Target, an ACB domain-containing protein from Eukaryota: MPSAAFETAAAEVKKFKTTPNNDELLKLYGLFKQAKEGDSKNDKPSVFDPRARAKWQHWEDLKGTLPAEAETQYIALVEELKPKYT

Starting binder, a nanobody numbered straight along its chain: QVQLVESGGGLVQPGGSLRLSCAASGFNFSMYTMAWFRQAPGKEREGVSWLKSIDGSTTYVDSVKDRFTISRHNANNTVYLQMNMLKPEDTAIYYCAAILFLYDPDREEEYDYWGQGTQVTVSS

A model of the two together, with the target as the first chain:
Amino acid sequence: MPSAAFETAAAEVKKFKTTPNNDELLKLYGLFKQAKEGDSKNDKPSVFDPRARAKWQHWEDLKGTLPAEAETQYIALVEELKPKYT
Amino acid sequence: QVQLVESGGGLVQPGGSLRLSCAASGFNFSMYTMAWFRQAPGKEREGVSWLKSIDGSTTYVDSVKDRFTISRHNANNTVYLQMNMLKPEDTAIYYCAAILFLYDPDREEEYDYWGQGTQVTVSS
């Protein structure tokens, strides 16, 4: 079960008034998924679908990262982004 | 003052078509996966179609695959559901819903915003 601190950080993303850039969104996504689900089991998407490929890569790059460590990194990233987007 | 307002429902004969609209306001639309759910009389509400914000992908429940198409218009923050080849079993109240891009869109309890629904009736 994810920690209360992690859930609070996830809720803070809903308060962003403007949208983070694509790299920031993908980092948030990858860390969130690694924290909640662990290593990705998805196949590499087609080179002809670059958005799906980038999404996959950001989670895949975290393979082997413990869920608790991914939570810590996710929380830190949210704290870094809050001043820019709230 | 978040709003999701569905429209476009109605009565249609089997084989007919309808296009549902969901006008969104009051939240950061681009960070949300948009979805259509439906609830037939006496049945549990079920997901129908999803349009994920992070990668633009669309998915459909098997019973509507190749008949329904979800799309969005960025200029007016509107999501559409084009429903073709309608069948009596498609009769339901259809709901627009929004969930943050981080969450699993299959988890109904994680949706932040819901519309009030629009009735679709397919009568033979």

Nothing here has been measured in a lab; the structures are modelled, and each effect is called from how a structure prediction model scores the interface.

## Round 1: Y32->F + L102->Q

Two mutations go into the starting nanobody. Y32, in CDR1, only grazes the target's K14. L102, in CDR3, lies against the target's L28, Y29, F32 and Y74.

Honestly, the Y32->F + L102->Q mutant looks like an improvement, as far as the prediction goes. It becomes the baseline.

The binder's F32 now rests firmly on K14. Q102 keeps F32 and Y74 of the target, gives up L28 and Y29, and gains a hydrogen bond to Y74. Elsewhere, the binder's E110 forms a salt bridge with K36. A polar side chain probably suits position 102 because Y74 offers it a polar partner, though the two mutations can't be separated.

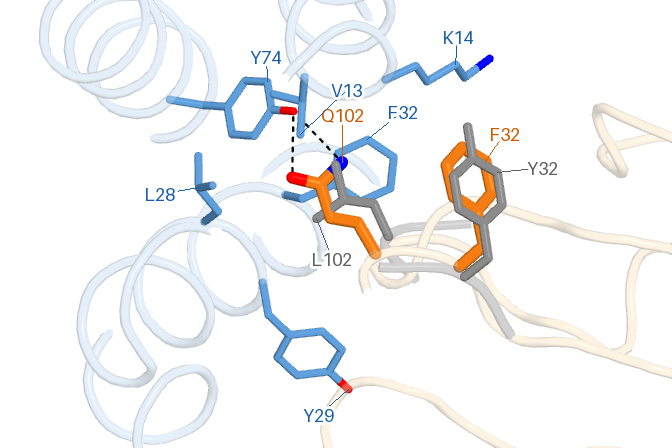
Close-up of Y32->F and L102->Q, old side chains gray, new ones orange, and target residues V13, K14, L28, Y29, F32 and Y74 blue. Only one of the repeated predictions is pictured each time, with dashes for its possible hydrogen bonds; a bond that most other predictions lack is treated as absent in the text.

## Round 2: F101->A + E110->Y

Both mutations fall in CDR3. F101 sits against the target's L25, L28 and Y29, and E110 holds the new salt bridge with K36.

Should the binder carry F101->A + E110->Y, its predicted affinity for the target will fall, and by a lot. The baseline stays.

The model can't settle on a placement for this variant, so there are no new contacts to read. The likely cost is plain enough: alanine has almost no side chain to offer a greasy patch, and tyrosine has no charge to offer K36. Which loss matters more is open.

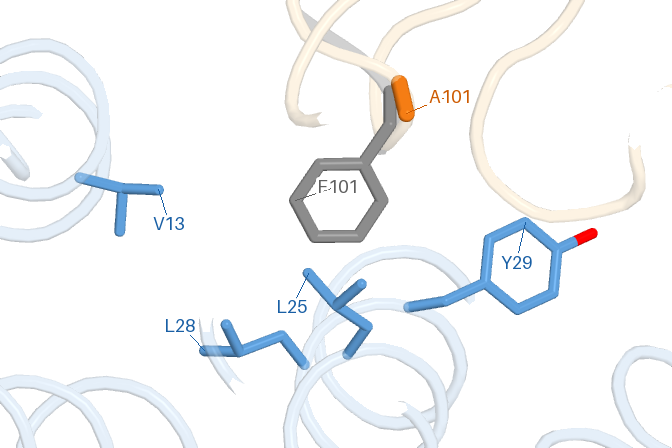
Close-up of F101->A, with target residues V13, L25, L28 and Y29.

## Round 3: L100->R + Q102->I + Y103->M

Three CDR3 neighbors change together. L100 covers the target's V13 and K14, Q102 touches F32 and Y74 and hydrogen-bonds to Y74, and Y103 leans on F32.

Note: L100->R + Q102->I + Y103->M is expected to weaken the complex with the target severely. The baseline stays.

Again the modelled complex has no trustworthy arrangement. One probable problem is charge, since R100 would bring a positive group to where L100 met the positive K14. The other two mutations may contribute as well.

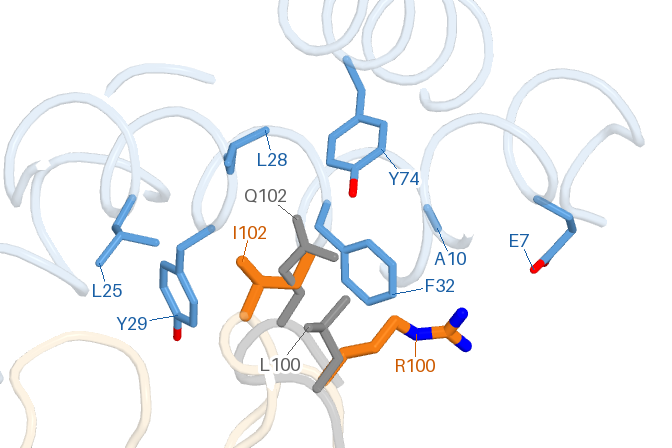
Close-up of L100->R and Q102->I, with target residues E7, A10, L25, L28, Y29, F32 and Y74.

## Round 4: F101->Q + Y103->N

Two CDR3 aromatics give way to polar amides. F101 contacts the target's L25, L28 and Y29; Y103 contacts F32.

Honestly, the F101->Q + Y103->N mutant looks like a big step backward in the prediction. The baseline stays.

The whole binding pose moves. Q101 keeps only L25, and N103 has just faint contact with Y29, F32 and K55. The binder's I54 loses L26 and Y29, while N28 trades its hydrogen bond to T19 for one to the backbone of K17. Q102 picks up Y29 and a backbone hydrogen bond to K55, which doesn't rescue the score. Small polar side chains probably can't replace two rings on this largely nonpolar surface.

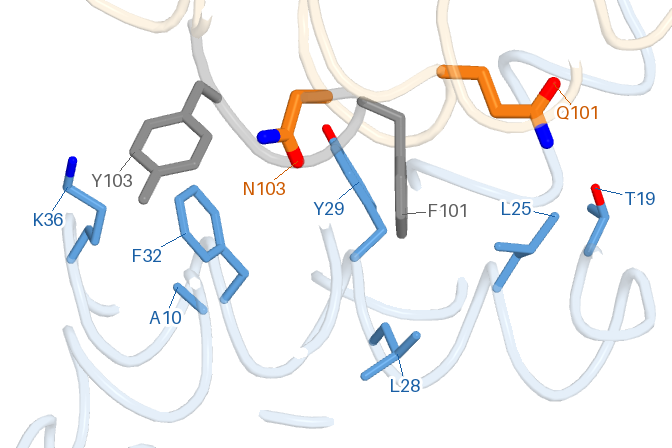
Close-up of F101->Q and Y103->N, with target residues A10, T19, L25, L28, Y29, F32 and K36.

## Round 5: N28->T + Q102->Y

One mutation is in CDR1 and one in CDR3. N28 hydrogen-bonds to the target's T19, and Q102 touches F32 and Y74 with a hydrogen bond to Y74.

Should the binder carry N28->T + Q102->Y, its affinity for the target is predicted to fall, clearly though less drastically than in the last three rounds. The baseline stays.

Locally, both new residues look busy. T28 hydrogen-bonds to the backbone of F16 and K17 and sits on K17 and T18, while Y102 keeps its bond to Y74 and adds L28 and Y29. But the binder's I54 loses its side-chain contacts with L26, Y29 and K55. The gains at the mutated positions may simply not repay that loss in CDR2.

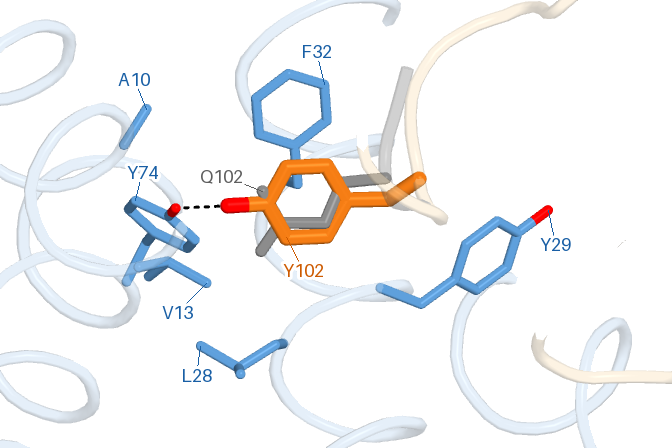
Close-up of Q102->Y, with target residues A10, V13, L28, Y29, F32 and Y74.

## Round 6: F32->W + I54->Y + D55->E

In CDR1, the binder's F32 rests on the target's K14. In CDR2, I54 covers L26, Y29 and K55 and makes a backbone hydrogen bond to R51, while D55 forms a salt bridge with K55 and its own backbone hydrogen bond to R51.

Note: F32->W + I54->Y + D55->E is expected to strengthen the complex with the target. All three are carried forward in the new baseline.

W32 stays on K14. Y54 gives up Y29 but reaches N22, L25 and R51, keeps L26 and K55, and hydrogen-bonds to N22. E55 keeps the salt bridge with K55 and adds A52. The binder's F101 also gains a backbone hydrogen bond to K55, and Y103 now touches K14. Tyrosine's mix of ring and hydroxyl probably suits this mixed patch, but the credit has to be shared.

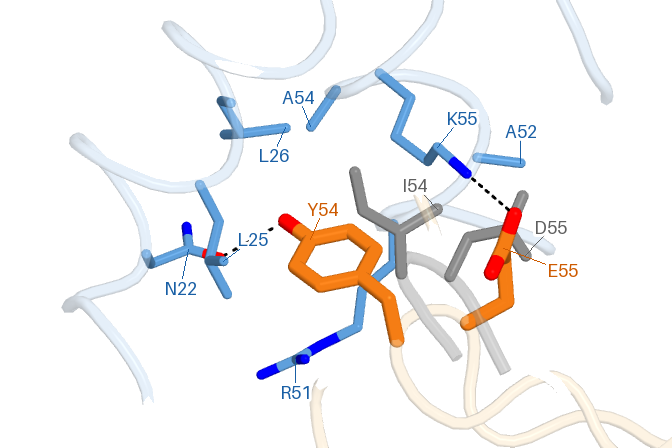
Close-up of I54->Y and D55->E, with target residues N22, L25, L26, R51, A52, A54 and K55.

## Round 7: Y54->L + Q102->V

Y54 is the CDR2 tyrosine just described, in contact with the target's N22, L25, L26, R51 and K55. Q102 still bonds to Y74 and touches F32.

Honestly, the Y54->L + Q102->V mutant looks like a large step backward by prediction. The baseline stays.

L54 holds only L25 and K55, and V102 sits on Y29 and F32 with no hydrogen bond. The neighboring E55 loses both A52 and its salt bridge with K55. Both swaps remove polar groups that had partners on the target, which is a likely part of the trouble.

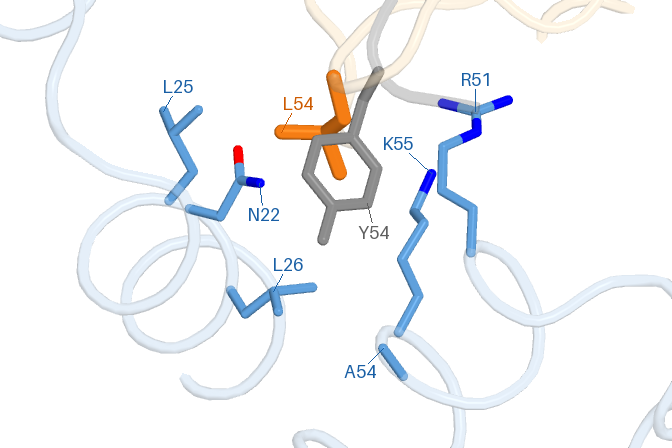
Close-up of Y54->L, with target residues N22, L25, L26, R51, A54 and K55.

## Round 8: M31->N + Q102->E

M31, in CDR1, lies over the target's F16, T19 and P20. Q102 is in its usual place in CDR3, beside F32 and Y74.

Should the binder carry M31->N + Q102->E, its affinity for the target will fall sharply, the model predicts. The baseline stays.

No reliable placement comes out, so the new contacts are unknown. Asparagine is smaller and more polar than methionine, and glutamate brings a full charge to a spot beside two aromatic residues; either change could plausibly hurt.

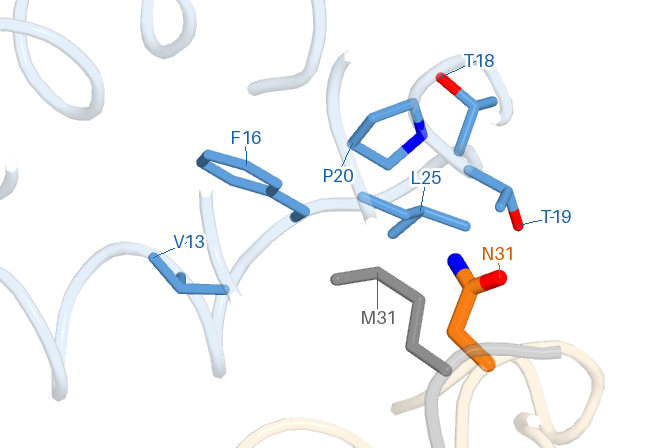
Close-up of M31->N, the variant laid onto the earlier design's pose, with target residues V13, F16, T18, T19, P20 and L25.

## Round 9: S30->A + L100->F

S30, in CDR1, sits on the target's T19, without the hydrogen bond it had in the starting design. L100, in CDR3, covers V13 and K14.

Note: S30->A + L100->F is expected to strengthen the complex with the target. Both mutations join the baseline.

A30 has only slight contact with T19, and F100 covers the same V13 and K14. Some contacts even disappear: M31 leaves F16, and D112 keeps its salt bridge with K14 but no longer lies against it. The contact list doesn't explain the gain. A larger nonpolar side chain at 100 may fill its place better, but that is a guess.

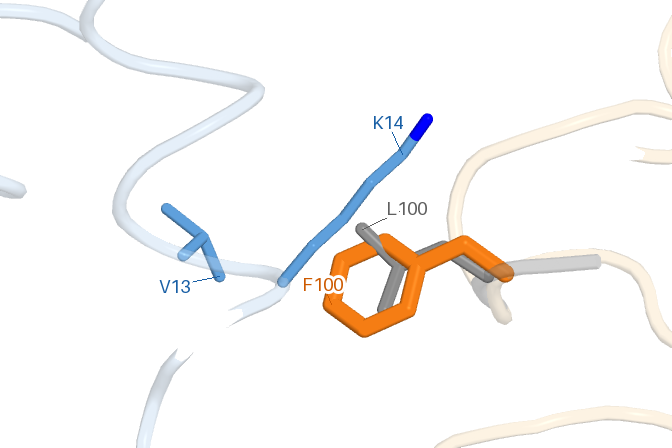
Close-up of L100->F, with target residues V13 and K14.

## Round 10: W32->D + F101->L

W32 rests on the target's K14 from CDR1. F101, in CDR3, touches L25 and Y29 and makes a backbone hydrogen bond to K55.

Honestly, the W32->D + F101->L mutant looks like a major step backward in the model. The baseline stays.

The model gives no dependable pose. Aspartate's negative charge should, on paper, suit K14, so charge alone doesn't account for the result. Both mutations do remove an aromatic ring, and that is the likelier cost.

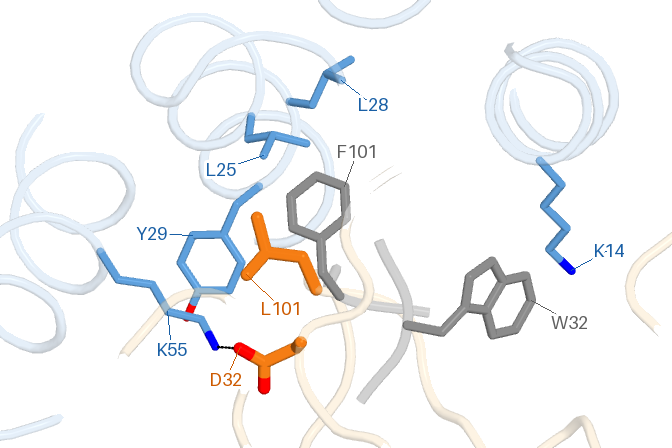
Close-up of W32->D and F101->L, with target residues K14, L25, L28, Y29 and K55.

## Round 11: N28->Y + F101->M

N28 hydrogen-bonds to the target's T19 from CDR1. F101 has the same contacts as before: L25, Y29 and the backbone bond to K55.

Should the binder carry N28->Y + F101->M, its affinity for the target is predicted to fall steeply. The baseline stays.

Y28 lies on K17 and loses T19. M101 keeps L25 but not Y29 or the bond to K55. Farther off, the binder's E110 drops its salt bridge with K36, and Y54 leaves L25. Methionine is nonpolar but has no ring, which may be why it's a poor stand-in for F101.

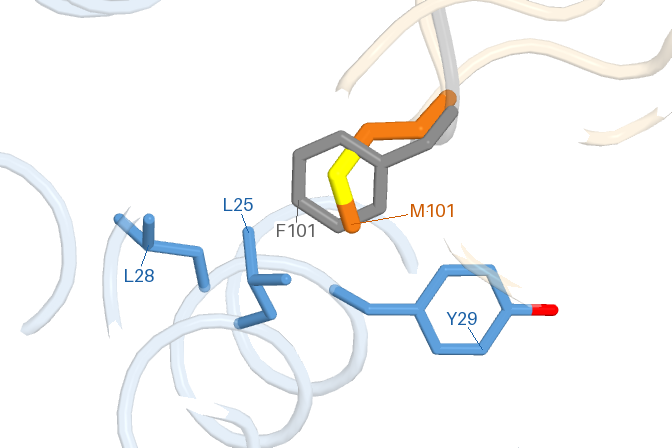
Close-up of F101->M, with target residues L25, L28 and Y29.

## Round 12: M31->F + F100->M

M31 touches the target's T19 and P20. F100 covers V13 and K14.

Note: M31->F + F100->M is expected to weaken the complex with the target greatly. The baseline stays.

The contacts give little warning of this. F31 keeps T19 and P20 and adds L25, M100 still covers V13 and K14, and D112 regains its contact with K14. Nothing in that list explains so large a drop, and it's a useful reminder that similar contacts needn't mean a similar prediction.

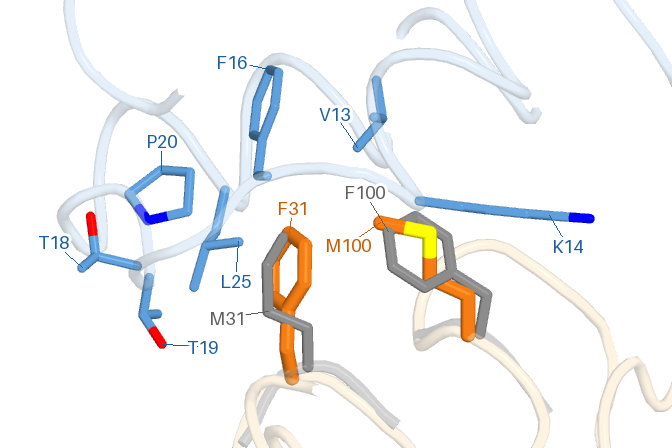
Close-up of M31->F and F100->M, with target residues V13, K14, F16, T18, T19, P20 and L25.

## Round 13: F101->L + Y103->L + E110->R

All three are in CDR3. F101 meets the target's L25 and Y29 and bonds to K55 through its backbone, Y103 touches K14 and F32, and E110 pairs with K36.

Honestly, the F101->L + Y103->L + E110->R mutant looks like a heavy step backward, on the model's reading. The baseline stays.

L101 just brushes Y29, and L103 keeps F32 but not K14. R110 ends up near K36, positive facing positive where there had been a salt bridge. That reversal is a likely contributor, alongside two lost rings.

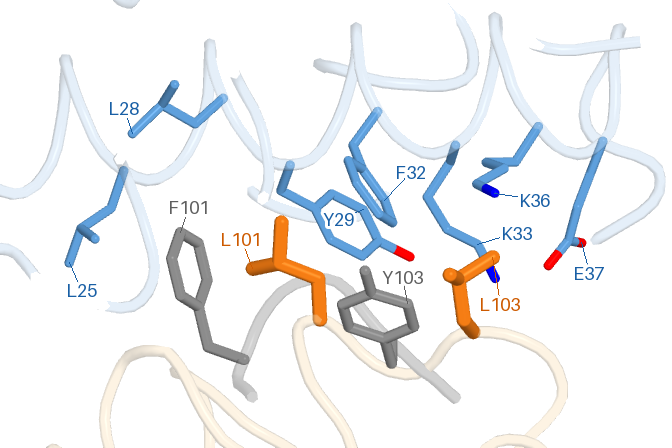
Close-up of F101->L and Y103->L, with target residues L25, L28, Y29, F32, K33, K36 and E37.

## Round 14: F100->Y + D104->Y + E110->R

F100 covers the target's V13 and K14, D104 has a faint contact with K33, and E110 holds K36.

Should the binder carry F100->Y + D104->Y + E110->R, its affinity for the target will fall a long way, according to the prediction. The baseline stays.

The complex can't be placed with any assurance. Two negative charges leave a part of the interface facing K33 and K36, and one is replaced by a positive charge, so lost charge pairing is the simplest inference. F100->Y adds only a hydroxyl, and its share is unclear.

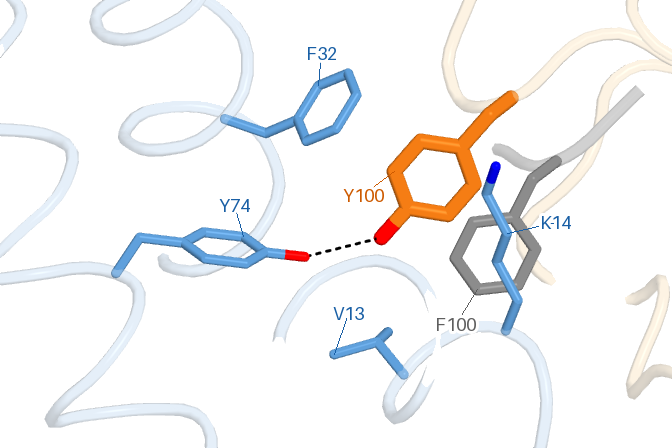
Close-up of F100->Y, with target residues V13, K14, F32 and Y74.

## Round 15: Y54->R + F100->I + Y103->F

Y54 touches the target's N22, L25, L26, R51 and K55, with a backbone hydrogen bond to R51. F100 covers V13 and K14, and Y103 touches K14 and F32.

Note: Y54->R + F100->I + Y103->F is expected to weaken the complex with the target badly. The baseline stays.

The pose shifts. R54 ends up with only a trace of contact with T19, I100 and F103 each have little more than a brush with K14, and E55 loses A52 and K55 entirely. Arginine probably fits poorly where R51 and K55 already supply positive charge.

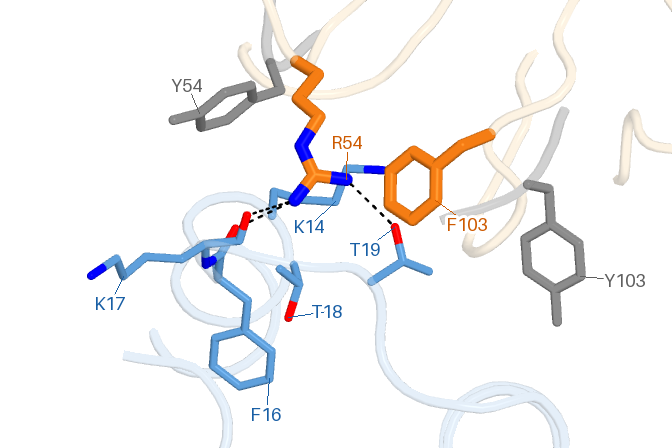
Close-up of Y54->R and Y103->F, the old binder laid onto the new pose, with target residues K14, F16, K17, T18 and T19.

## Round 16: Y54->Q + D112->L

Y54 has the same broad CDR2 contacts as in the last round. D112, in CDR3, forms a salt bridge with the target's K14.

Honestly, the Y54->Q + D112->L mutant looks like a severe step backward in prediction. The baseline stays.

Q54 holds only L25. L112 still lies on K14, but without a charge to pair with it. E55 moves onto R51, losing A52 and its salt bridge with K55. Glutamine is polar like tyrosine but has no ring, which may explain the shrunken contact at 54.

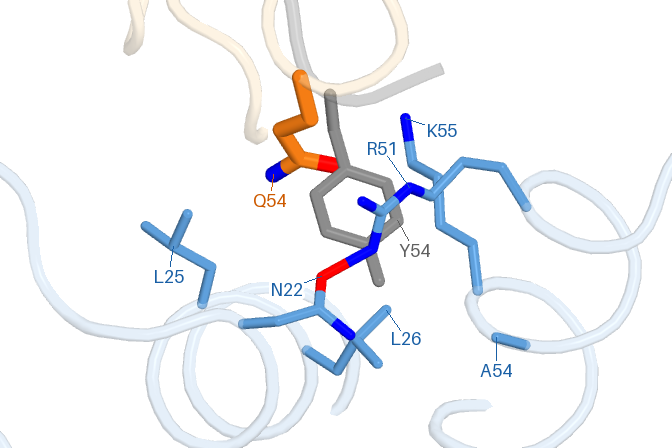
Close-up of Y54->Q, with target residues N22, L25, L26, R51, A54 and K55.

## Round 17: E55->N + F101->Y + D104->Y

E55 touches the target's A52 and forms a salt bridge with K55. F101 meets L25 and Y29 and bonds to K55 through its backbone. D104 is weakly in contact with K33.

Should the binder carry E55->N + F101->Y + D104->Y, its affinity for the target will drop substantially, the prediction says. The baseline stays.

No pose is firm enough to interpret. Two negative charges near lysines are gone, a reasonable suspect. F101->Y keeps the ring and adds a hydroxyl, so its part can't be judged from this round.

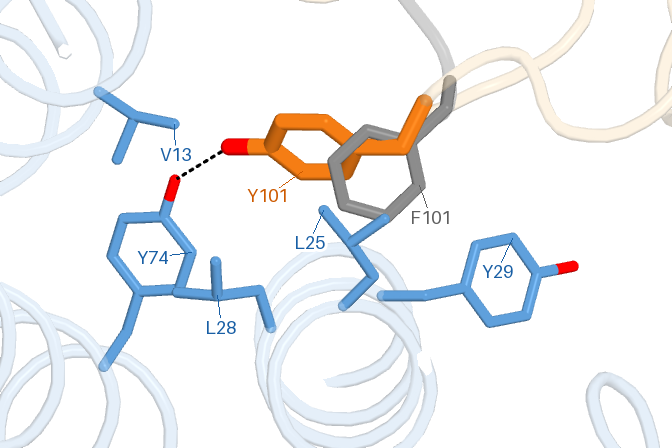
Close-up of F101->Y, with target residues V13, L25, L28, Y29 and Y74.

## Round 18: E55->D + Y103->D

E55 again starts out paired with the target's K55, and Y103 touches K14 and F32.

Note: E55->D + Y103->D is expected to weaken the complex with the target profoundly. The baseline stays.

D55 switches its salt bridge from K55 to R51. D103 has only marginal contact with K14 and F32. The binder's Y54 loses L26, K55 and its backbone hydrogen bond to R51. Since an aspartate at 55 served the earlier designs, the loss of the ring at 103 may weigh more, but nothing here separates the two.

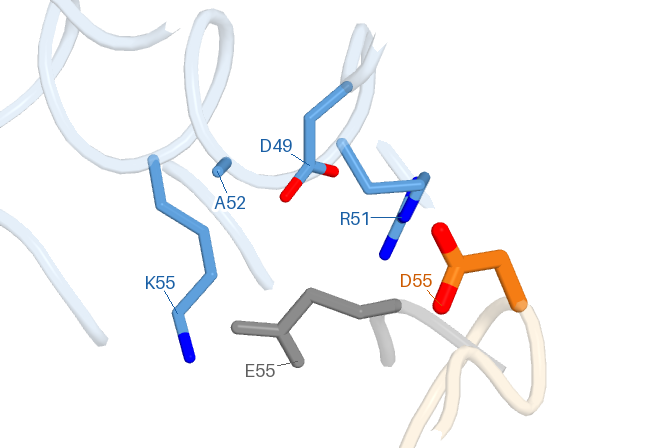
Close-up of E55->D, with target residues D49, R51, A52 and K55.

## Round 19: N28->W + E55->L

N28 hydrogen-bonds to the target's T19, and E55 holds K55 and touches A52.

Honestly, the N28->W + E55->L mutant looks like a very large step backward, at least as modelled. The baseline stays.

W28 lies on K17 and hydrogen-bonds to its backbone, giving up T19. L55 touches R51 and K55 but can't form a salt bridge. Y54 loses L26 and its backbone bond to R51, and F101 loses its backbone bond to K55. Removing the negative charge beside K55 is a likely part of the cost.

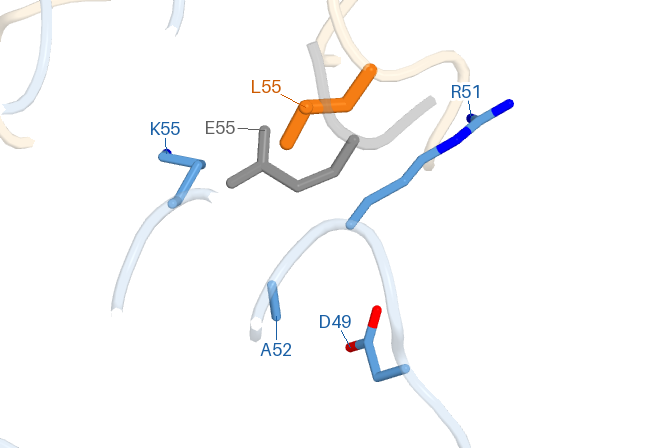
Close-up of E55->L, with target residues D49, R51, A52 and K55.

## The final design

The best design is the baseline set in round 9. It carries S30->A, Y32->W, I54->Y, D55->E, L100->F and L102->Q, and is predicted to be far better than the starting nanobody.

Final binder: QVQLVESGGGLVQPGGSLRLSCAASGFNFAMWTMAWFRQAPGKEREGVSWLKSYEGSTTYVDSVKDRFTISRHNANNTVYLQMNMLKPEDTAIYYCAAIFFQYDPDREEEYDYWGQGTQVTVSS

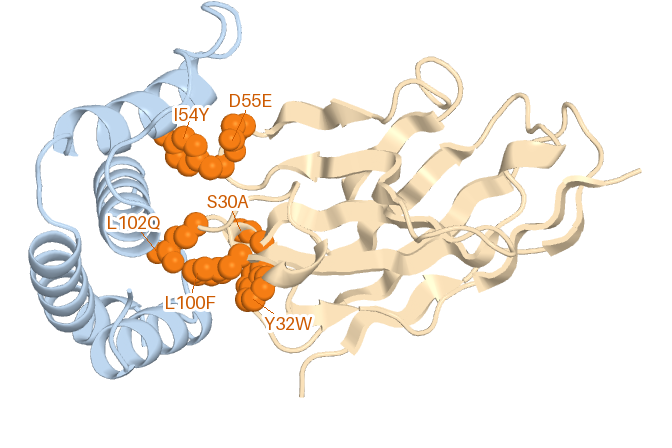
The whole final complex, target pale blue and binder pale orange, with the side chains that differ from the start as orange spheres.

## What this target wants from a binder

Every round changed at least two residues, so these lessons are what the predictions favor, not proof about any single position.

The center wants aromatic rings. F101, against L25 and Y29, was replaced by alanine, glutamine, leucine, methionine and tyrosine, always with a large predicted loss. Y103, near K14 and F32, fared no better as methionine, asparagine, leucine, phenylalanine or aspartate. At 54, tyrosine arrived with a gain, and leucine, arginine and glutamine all came with losses.

The rim wants negative charge, because the target lines it with lysines. E110 faces K36, D112 faces K14 and E55 faces K55. Avoid arginine at 110 and uncharged side chains at all three. Aspartate at 55 is less clear: it worked early on, and failed only alongside Y103->D.

Position 100 favors a nonpolar side chain over V13 and K14. Leucine and then phenylalanine served there, while arginine, methionine, tyrosine and isoleucine sat in losing combinations. Position 32 favors a ring over K14, with tryptophan in the best design. Position 102 favors glutamine, which can bond to Y74; isoleucine, tyrosine, valine and glutamate all came with losses.

In CDR1, keep N28 for its bond to T19 and M31 beside T19 and P20, since no replacement tried at either came with a gain. Alanine at 30 is acceptable, though its own effect is unknown.

Above all, don't judge a mutation by its local contacts alone. Y102 and F31 each gained some, and both designs were still predicted to be worse.